Biochemist: Which surface does this minibinder cover? The target is a DUF3558 family protein from Dietzia.

Target sequence: MAAGVVLSGCASTDGGEDTSTTTSPAAAEKPGNPWDLPIEQRPALFDPCAEIPIEAIEEGVGKAVQPIESLTRHEPGTLMSCGWKSPEVHFSALSTWKAREEYLADRAFVVRDREYRKSGRTSLRLVEKGDTLGGTCLQLFFTSAGTVWLRLDSTDGLGRFKGKELVNACDALDAATESVLPFVPKGDFK

Starting binder: MSIEAILKFIKEFVEKYGEYKDDFLSGNFSESDVDEDAYYFFQLYRFAYSSKELKEFKKLLKKQ

Structural biologist: It covers several strands and the neighbouring helices and loops, where hydrophobic side chains lie among charged ones. The binder has 64 residues, and every higher number we mention belongs to the target. All structures and effects on binding here come from computation rather than experiment.

Biochemist: What does p.Tyr17Lys + p.Tyr39Val + p.Gln43Leu + p.Phe47Tyr do?

Structural biologist: Tyr17, in helix 1, grazes Ser70. In helix 2, Tyr39 and Gln43 hydrogen-bond to Glu128, while Phe47 rests against Phe109, Leu138, Trp149 and Arg151. The mutant is a poorer predicted binder, so the start remains the incumbent, our best design so far. Tyr47 adds hydrogen bonds to Glu128 and Arg151, but these may not repay those lost at 39 and 43.

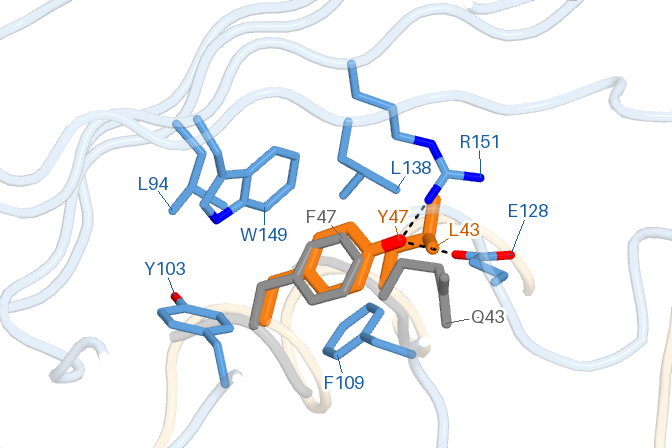
Swaps p.Phe47Tyr + p.Gln43Leu near Glu128, Trp149 and Arg151, with old side chains gray, new ones orange and target residues blue. The close-ups each come from a single predicted structure, whose polar contacts are dashed; the description keeps to bonds found in a majority of the models.

Biochemist: And p.Glu36Leu + p.Leu44Ile + p.Phe47Ala + p.Tyr49Met?

Structural biologist: Besides Phe47, helix 2 offers Glu36, hydrogen-bonded to His90, and Leu44, against Leu71, Arg73 and Trp149. Tyr49, in the following loop, touches Thr78. Together the swaps are predicted to improve binding and are kept. Ile44 reaches Leu94, and Ala47 retains Trp149 and its backbone hydrogen bond to Tyr103. The ring at 47 seems dispensable, though no single swap can take the credit.

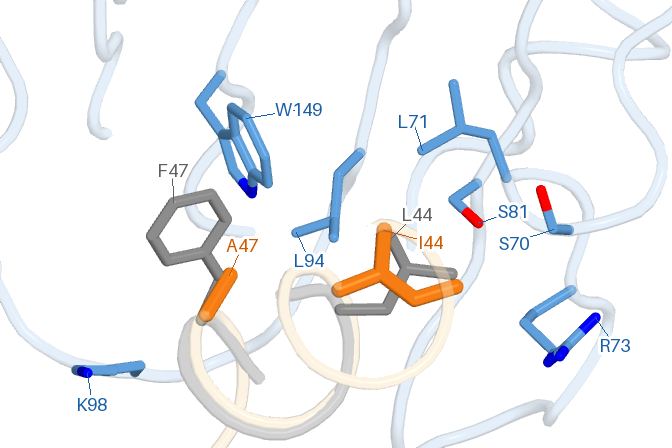
Swaps p.Phe47Ala + p.Leu44Ile beside the target's Leu71, Leu94 and Trp149.

Biochemist: How does p.Leu36Phe + p.Asp37Asn + p.Tyr39Phe fare?

Structural biologist: Along helix 2, Leu36 brushes His90, Asp37 hydrogen-bonds to Ser70, and Tyr39 to Glu128. This is a poorer predicted binder. Phe36 gains Ile68 and Asn37 holds Ser70, but Tyr40 loses both partners, and Phe39 makes no lasting contact. The missing hydroxyl at 39 is one plausible cause.

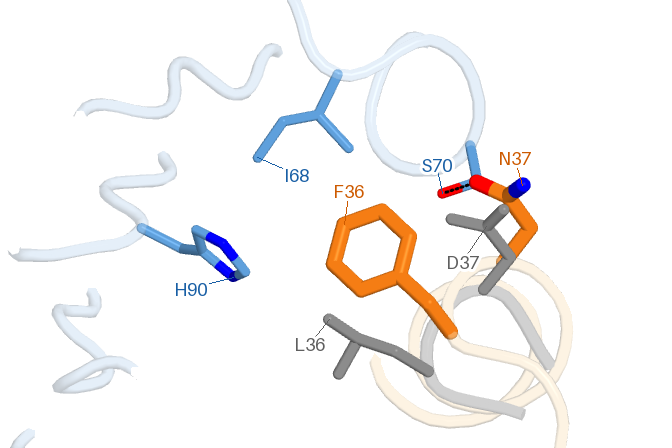
Swaps p.Asp37Asn + p.Leu36Phe with the target's Ile68, Ser70 and His90.

Biochemist: What about p.Glu12Ser + p.Tyr45Ile + p.Ala48Pro?

Structural biologist: Glu12 in helix 1 forms a salt bridge with Arg73, Tyr45 in helix 2 hydrogen-bonds to that arginine, and loop residue Ala48 touches Leu79 and Thr96. A better predicted binder results, and becomes the incumbent. Ser12 hydrogen-bonds to Arg73, Ile45 only skims it, and Pro48 lies against Thr78 and Leu79. Proline may stiffen the loop, but its effect isn't isolated.

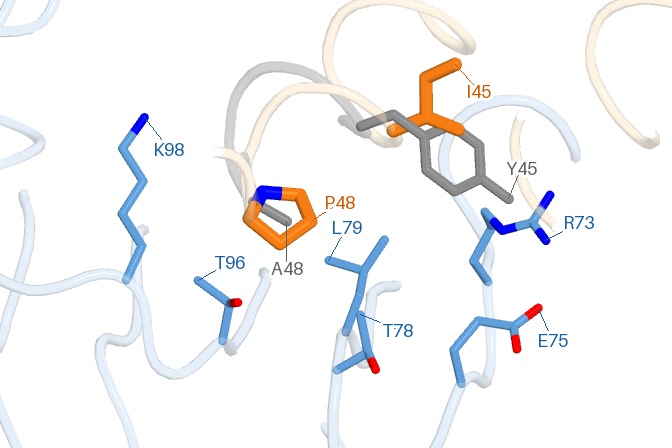
Swaps p.Ala48Pro + p.Tyr45Ile near the target's Arg73, Thr78 and Leu79.

Biochemist: Take p.Lys8Arg + p.Asp37Glu + p.Arg46Asp.

Structural biologist: Lys8 in helix 1 pairs with Glu75, Asp37 bonds to Ser70, and Arg46 in helix 2 pairs with Asp106. The set is predicted to impair binding severely. Glu37 still engages Ser70, but both salt bridges vanish, as do Tyr39's hydrogen bonds. Reversing the charge that faced Asp106 probably contributes.

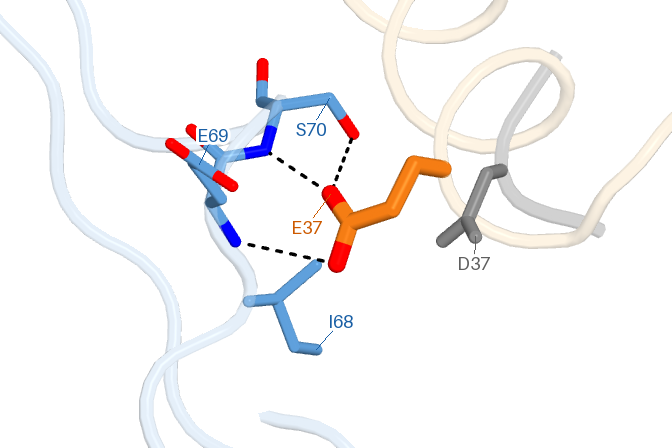
Swap p.Asp37Glu beside the target's Ile68, Glu69 and Ser70.

Biochemist: What happens with p.Ala5Ser + p.Tyr40His?

Structural biologist: Ala5 in helix 1 just reaches Thr78. Tyr40 in helix 2 spreads across Ile68, Ser70, Leu71, His90 and Asp153. The mutant is a poorer predicted binder. Ser5 hydrogen-bonds to Thr78 and His40 to Ser70 and His90, while the Asp153 contact goes. New hydrogen bonds may not cover the cost of stripping water from polar groups.

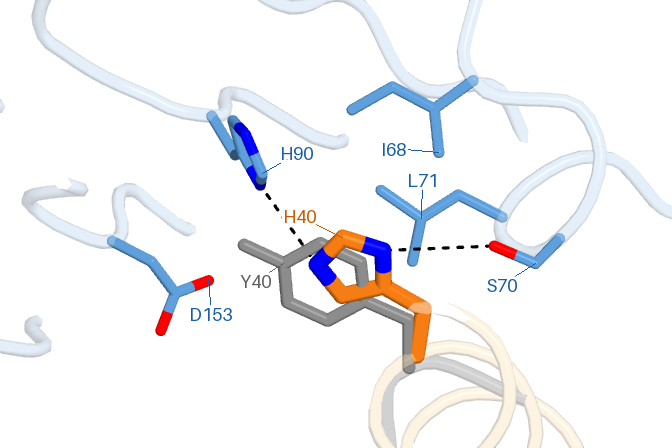
Swap p.Tyr40His among the target's Ser70, Leu71, His90 and Asp153.

Biochemist: And p.Tyr39Gln + p.Tyr40Trp + p.Gln43Leu + p.Ile44Tyr?

Structural biologist: Tyr39 bonds to Glu128 and Arg151, Tyr40 covers the patch just described, Gln43 leans on Arg151, and Ile44 meets Leu71, Arg73, Leu79 and Ser81. This is a far poorer predicted binder. Gln39 disengages, Trp40 keeps only Leu71, and Tyr44 loses Leu71 and Ser81. The larger rings may fit badly here.

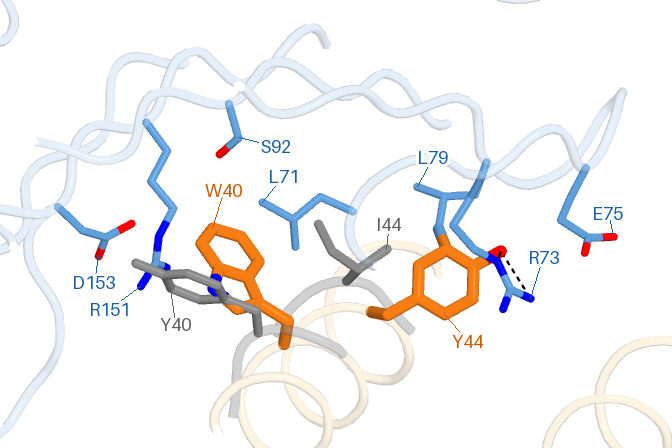
Swaps p.Tyr40Trp + p.Ile44Tyr near the target's Leu71, Arg73 and Leu79.

Biochemist: What does p.Phe9Trp do alone?

Structural biologist: Phe9, in helix 1, sits against Arg73 and Glu75. The swap is predicted to impair binding. Trp9 picks up Thr78 and Leu79 but leaves Arg73, while Ser12 loses its hydrogen bond and Lys8 its packing against Glu75. The extra bulk apparently disturbs its neighbours.

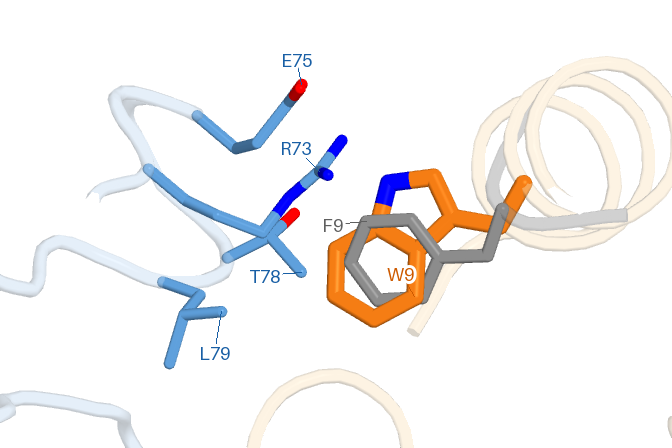
Swap p.Phe9Trp with the target's Arg73, Glu75, Thr78 and Leu79.

Biochemist: How about p.Tyr40Met + p.Phe41Met + p.Gln43Asp?

Structural biologist: Tyr40 covers Leu71 and His90, adjacent Phe41 grazes Ser70 and Arg73, and Gln43 touches Arg151. These swaps give a much poorer predicted binder. Both methionines reach Leu71. Asp43 forms a salt bridge with Arg151 but sits near Glu128, and Tyr39 loses Arg151, so repulsion and competition may outweigh the new pairing.

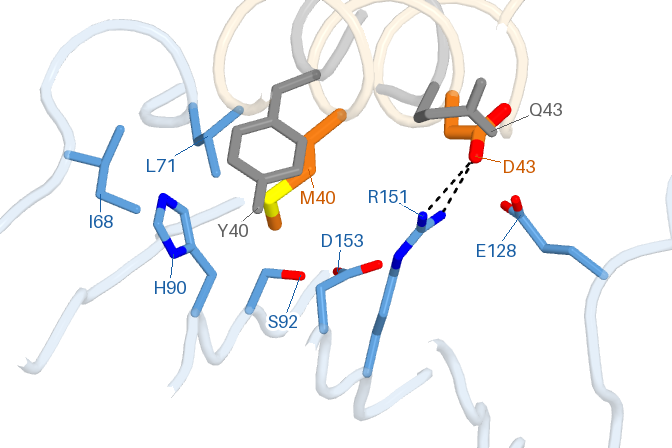
Swaps p.Tyr40Met + p.Gln43Asp near the target's Leu71, Glu128 and Arg151.

Biochemist: Consider p.Phe9Trp + p.Tyr40Leu + p.Ile45Leu.

Structural biologist: Phe9 and Tyr40 start with the same partners as before, and Ile45 skims Arg73. The combination is predicted to impair binding. Leu40 meets Leu71, His90 and Arg151, Leu45 brushes Leu79, and Trp9 again leaves Arg73. Since Trp9 is unfavorable alone, this says little about either leucine.

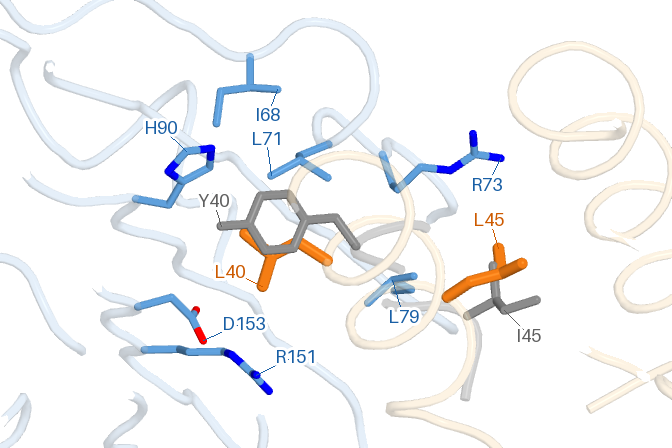
Swaps p.Tyr40Leu + p.Ile45Leu beside the target's Leu71, Leu79 and His90.

Biochemist: And p.Lys8Arg + p.Ile45Gln + p.Arg46Lys + p.Ala47Glu?

Structural biologist: Lys8 and Arg46 pair with Glu75 and Asp106, Ile45 skims Arg73, and Ala47 nestles against Leu94 and Trp149. The mutant is a far poorer predicted binder. Its placement on the target is too uncertain to describe contacts. Burying glutamate in alanine's hydrophobic spot could be costly, but that is conjecture.

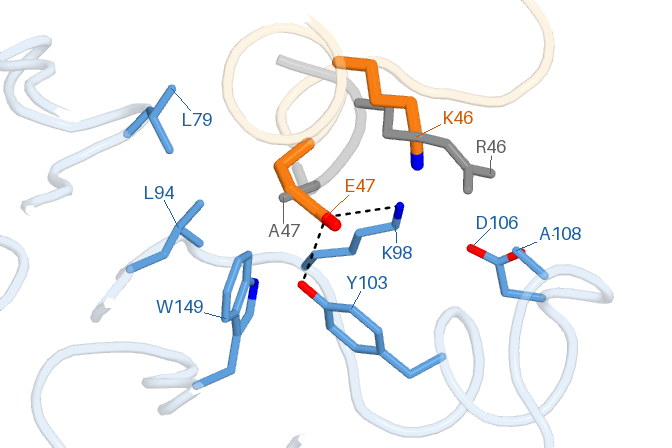
Swaps p.Ala47Glu + p.Arg46Lys with the target's Leu94, Asp106 and Trp149.

Biochemist: What about p.Tyr40Leu by itself?

Structural biologist: Tyr40 hydrogen-bonds to His90 within its broad patch. Replacing it is predicted to improve binding, and this mutant becomes the incumbent. Leu40 contacts Leu71, His90, Arg151 and Asp153, while the binder's Lys16 and Tyr17 take over Ser70 from Asp37. A compact, branched hydrophobe seems to suit this site better than tyrosine or histidine, a benefit hidden in the earlier combination.

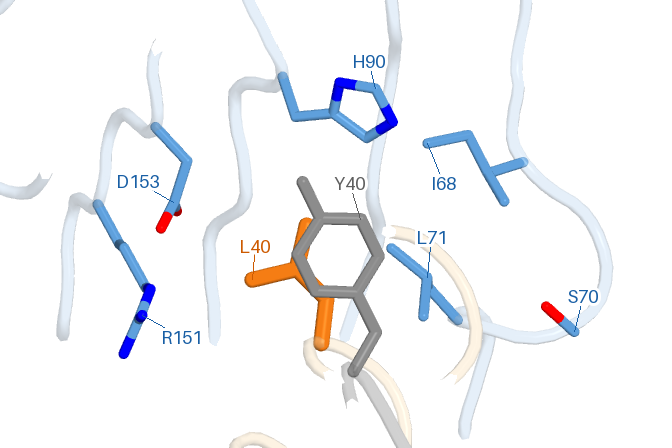
Swap p.Tyr40Leu among the target's Leu71, His90, Arg151 and Asp153.

Biochemist: How does p.Glu31Lys + p.Ile45Leu do?

Structural biologist: Glu31, in a loop, hydrogen-bonds to Thr136 close to the acidic Glu128 and Asp153. Ile45 lightly touches Arg73 and Leu79. The pair makes a better predicted binder and is carried forward. Lys31 keeps Thr136, bonds to Gly135's backbone and forms a salt bridge with Asp153, while Leu45 settles against Arg73. Turning repulsion into attraction probably helps, although Leu45 may share the credit.

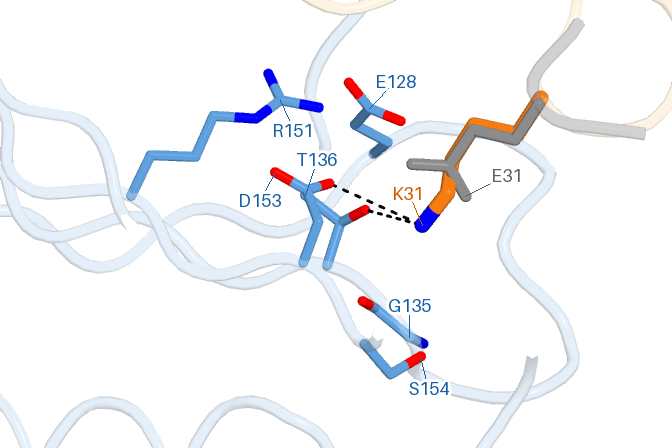
Swap p.Glu31Lys near the target's Glu128, Gly135, Thr136 and Asp153.

Biochemist: And p.Tyr17Phe + p.Asp37Glu + p.Tyr39Pro + p.Leu40Gln?

Structural biologist: Tyr17 now grazes Ser70, Asp37 engages Lys85 and His90, Tyr39 bonds to Glu128, and Leu40 meets Leu71, His90 and Arg151. This is a poorer predicted binder. Phe17 and Glu37 contact Ser70 and Gln40 bonds to His90, but the Lys85 salt bridge and the bond to Glu128 disappear. Proline may also distort helix 2.

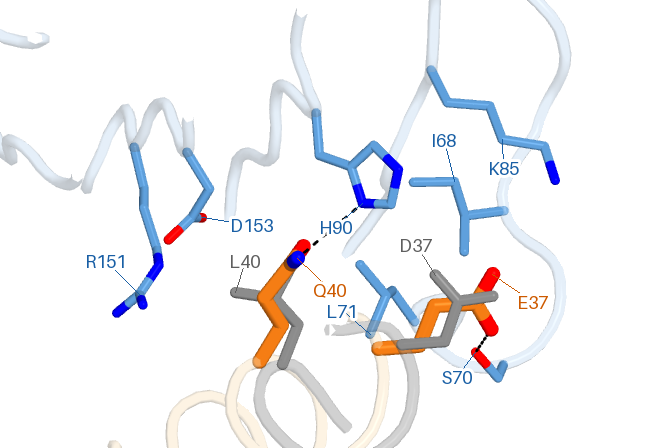
Swaps p.Leu40Gln + p.Asp37Glu with the target's Ser70, Lys85 and His90.

Biochemist: What does p.Ile3Lys do?

Structural biologist: Ile3, in helix 1, has no stable partner on the target. Predicted binding is essentially unchanged, and the incumbent stays. Lys3 finds no partner either, which probably explains the indifference.

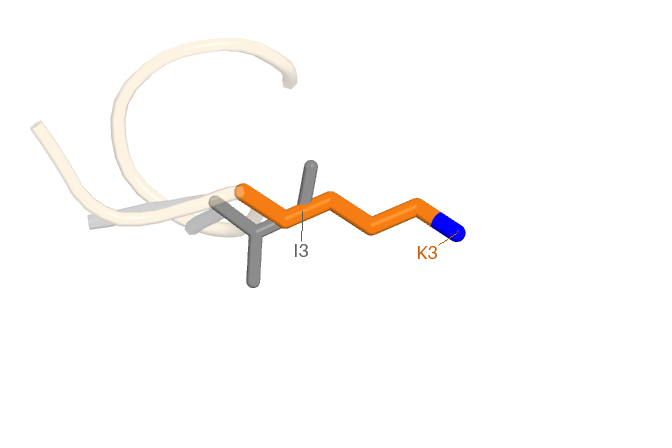
Swap p.Ile3Lys, with no target residue near enough to draw.

Biochemist: Take p.Ile3Glu + p.Ser12Glu + p.Leu36Pro + p.Ser51Lys.

Structural biologist: Ile3 and helix 3's Ser51 lack regular contacts, Ser12 bonds to Arg73, and Leu36 rests on His90, Asp153 and Thr155. The swaps are predicted to impair binding. Glu3 and Lys51 stay unengaged, Glu12 pairs with Arg73 but approaches Glu75, and Pro36 merely brushes His90. Repulsion, lost packing or both could be responsible.

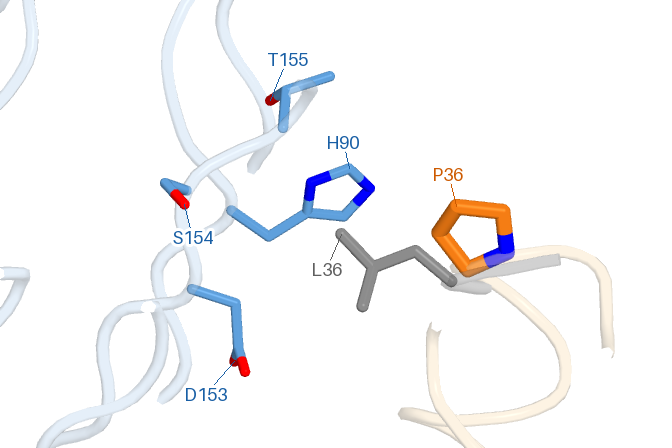
Swap p.Leu36Pro beside the target's His90, Asp153 and Thr155.

Biochemist: What about p.Met1Ser + p.Gln43Leu + p.Leu45Met + p.Met49Val?

Structural biologist: The terminal Met1 touches Thr78, Gln43 meets Arg151, Leu45 meets Arg73, and Met49's backbone bonds to Lys98. The result is a much poorer predicted binder. Met45 and Val49 preserve those contacts, but Ser1 lets go and Leu43 hardly reaches Arg151. Ser12 and Ala47 also lose their hydrogen bonds, suggesting a wider loosening that can't be pinned on one swap.

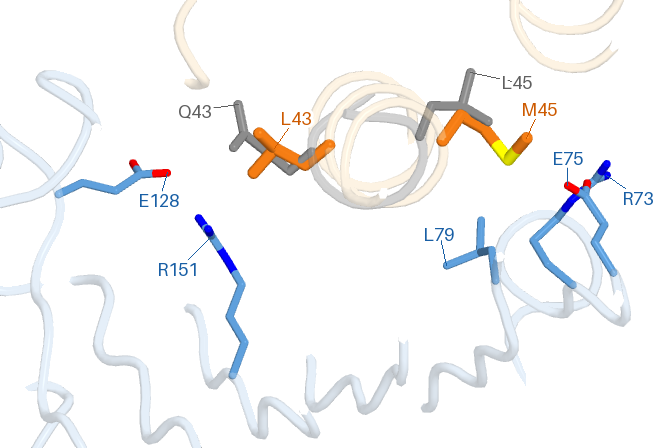
Swaps p.Leu45Met + p.Gln43Leu near the target's Arg73, Glu128 and Arg151.

Biochemist: Which design comes out best?

Structural biologist: The one carrying p.Glu12Ser + p.Glu31Lys + p.Glu36Leu + p.Tyr40Leu + p.Leu44Ile + p.Tyr45Leu + p.Phe47Ala + p.Ala48Pro + p.Tyr49Met. It is a far better predicted binder than the start, with a confidently modelled interface.

Its sequence: MSIEAILKFIKSFVEKYGEYKDDFLSGNFSKSDVDLDAYLFFQILRAPMSSKELKEFKKLLKKQ

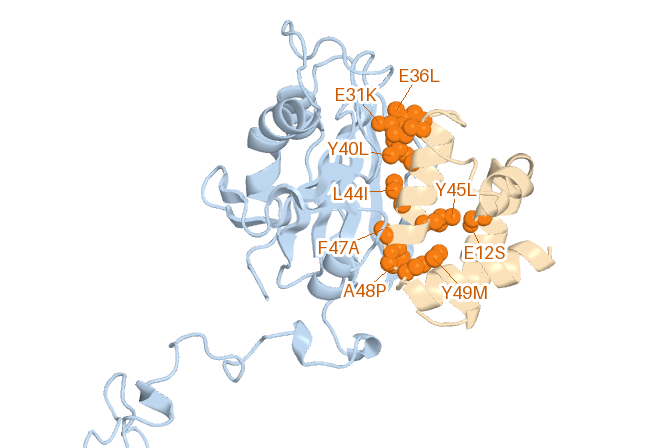
The whole final complex, with the target pale blue, the binder pale orange and side chains that differ from the start as orange spheres.

Biochemist: So what does this target want from a binder?

Structural biologist: The predictions favor modestly sized hydrophobic side chains along helix 2: Leu36 and Leu40 around His90, Ile44 against Leu71 and Leu94, Leu45 against Arg73, and Ala47 beside Trp149, followed by Pro48 on Thr78 and Leu79. Of these, only Leu40's benefit is shown by a single swap.

Around that core they favor complementary charges, with Lys8 facing Glu75, Lys31 facing Asp153, Asp37 facing Lys85 and Arg46 facing Asp106. They also favor keeping Phe9, Gln43 against Arg151, and the hydroxyls of Ser12 and Tyr39 for Arg73 and Glu128.

They disfavor tryptophan at 9 and histidine at 40. Less certainly, because those swaps come in groups, they argue against acids at 43, 46 or 47, bulkier rings at 40 and 44, proline at 36 or 39, and any replacement tried for Tyr39 or Gln43.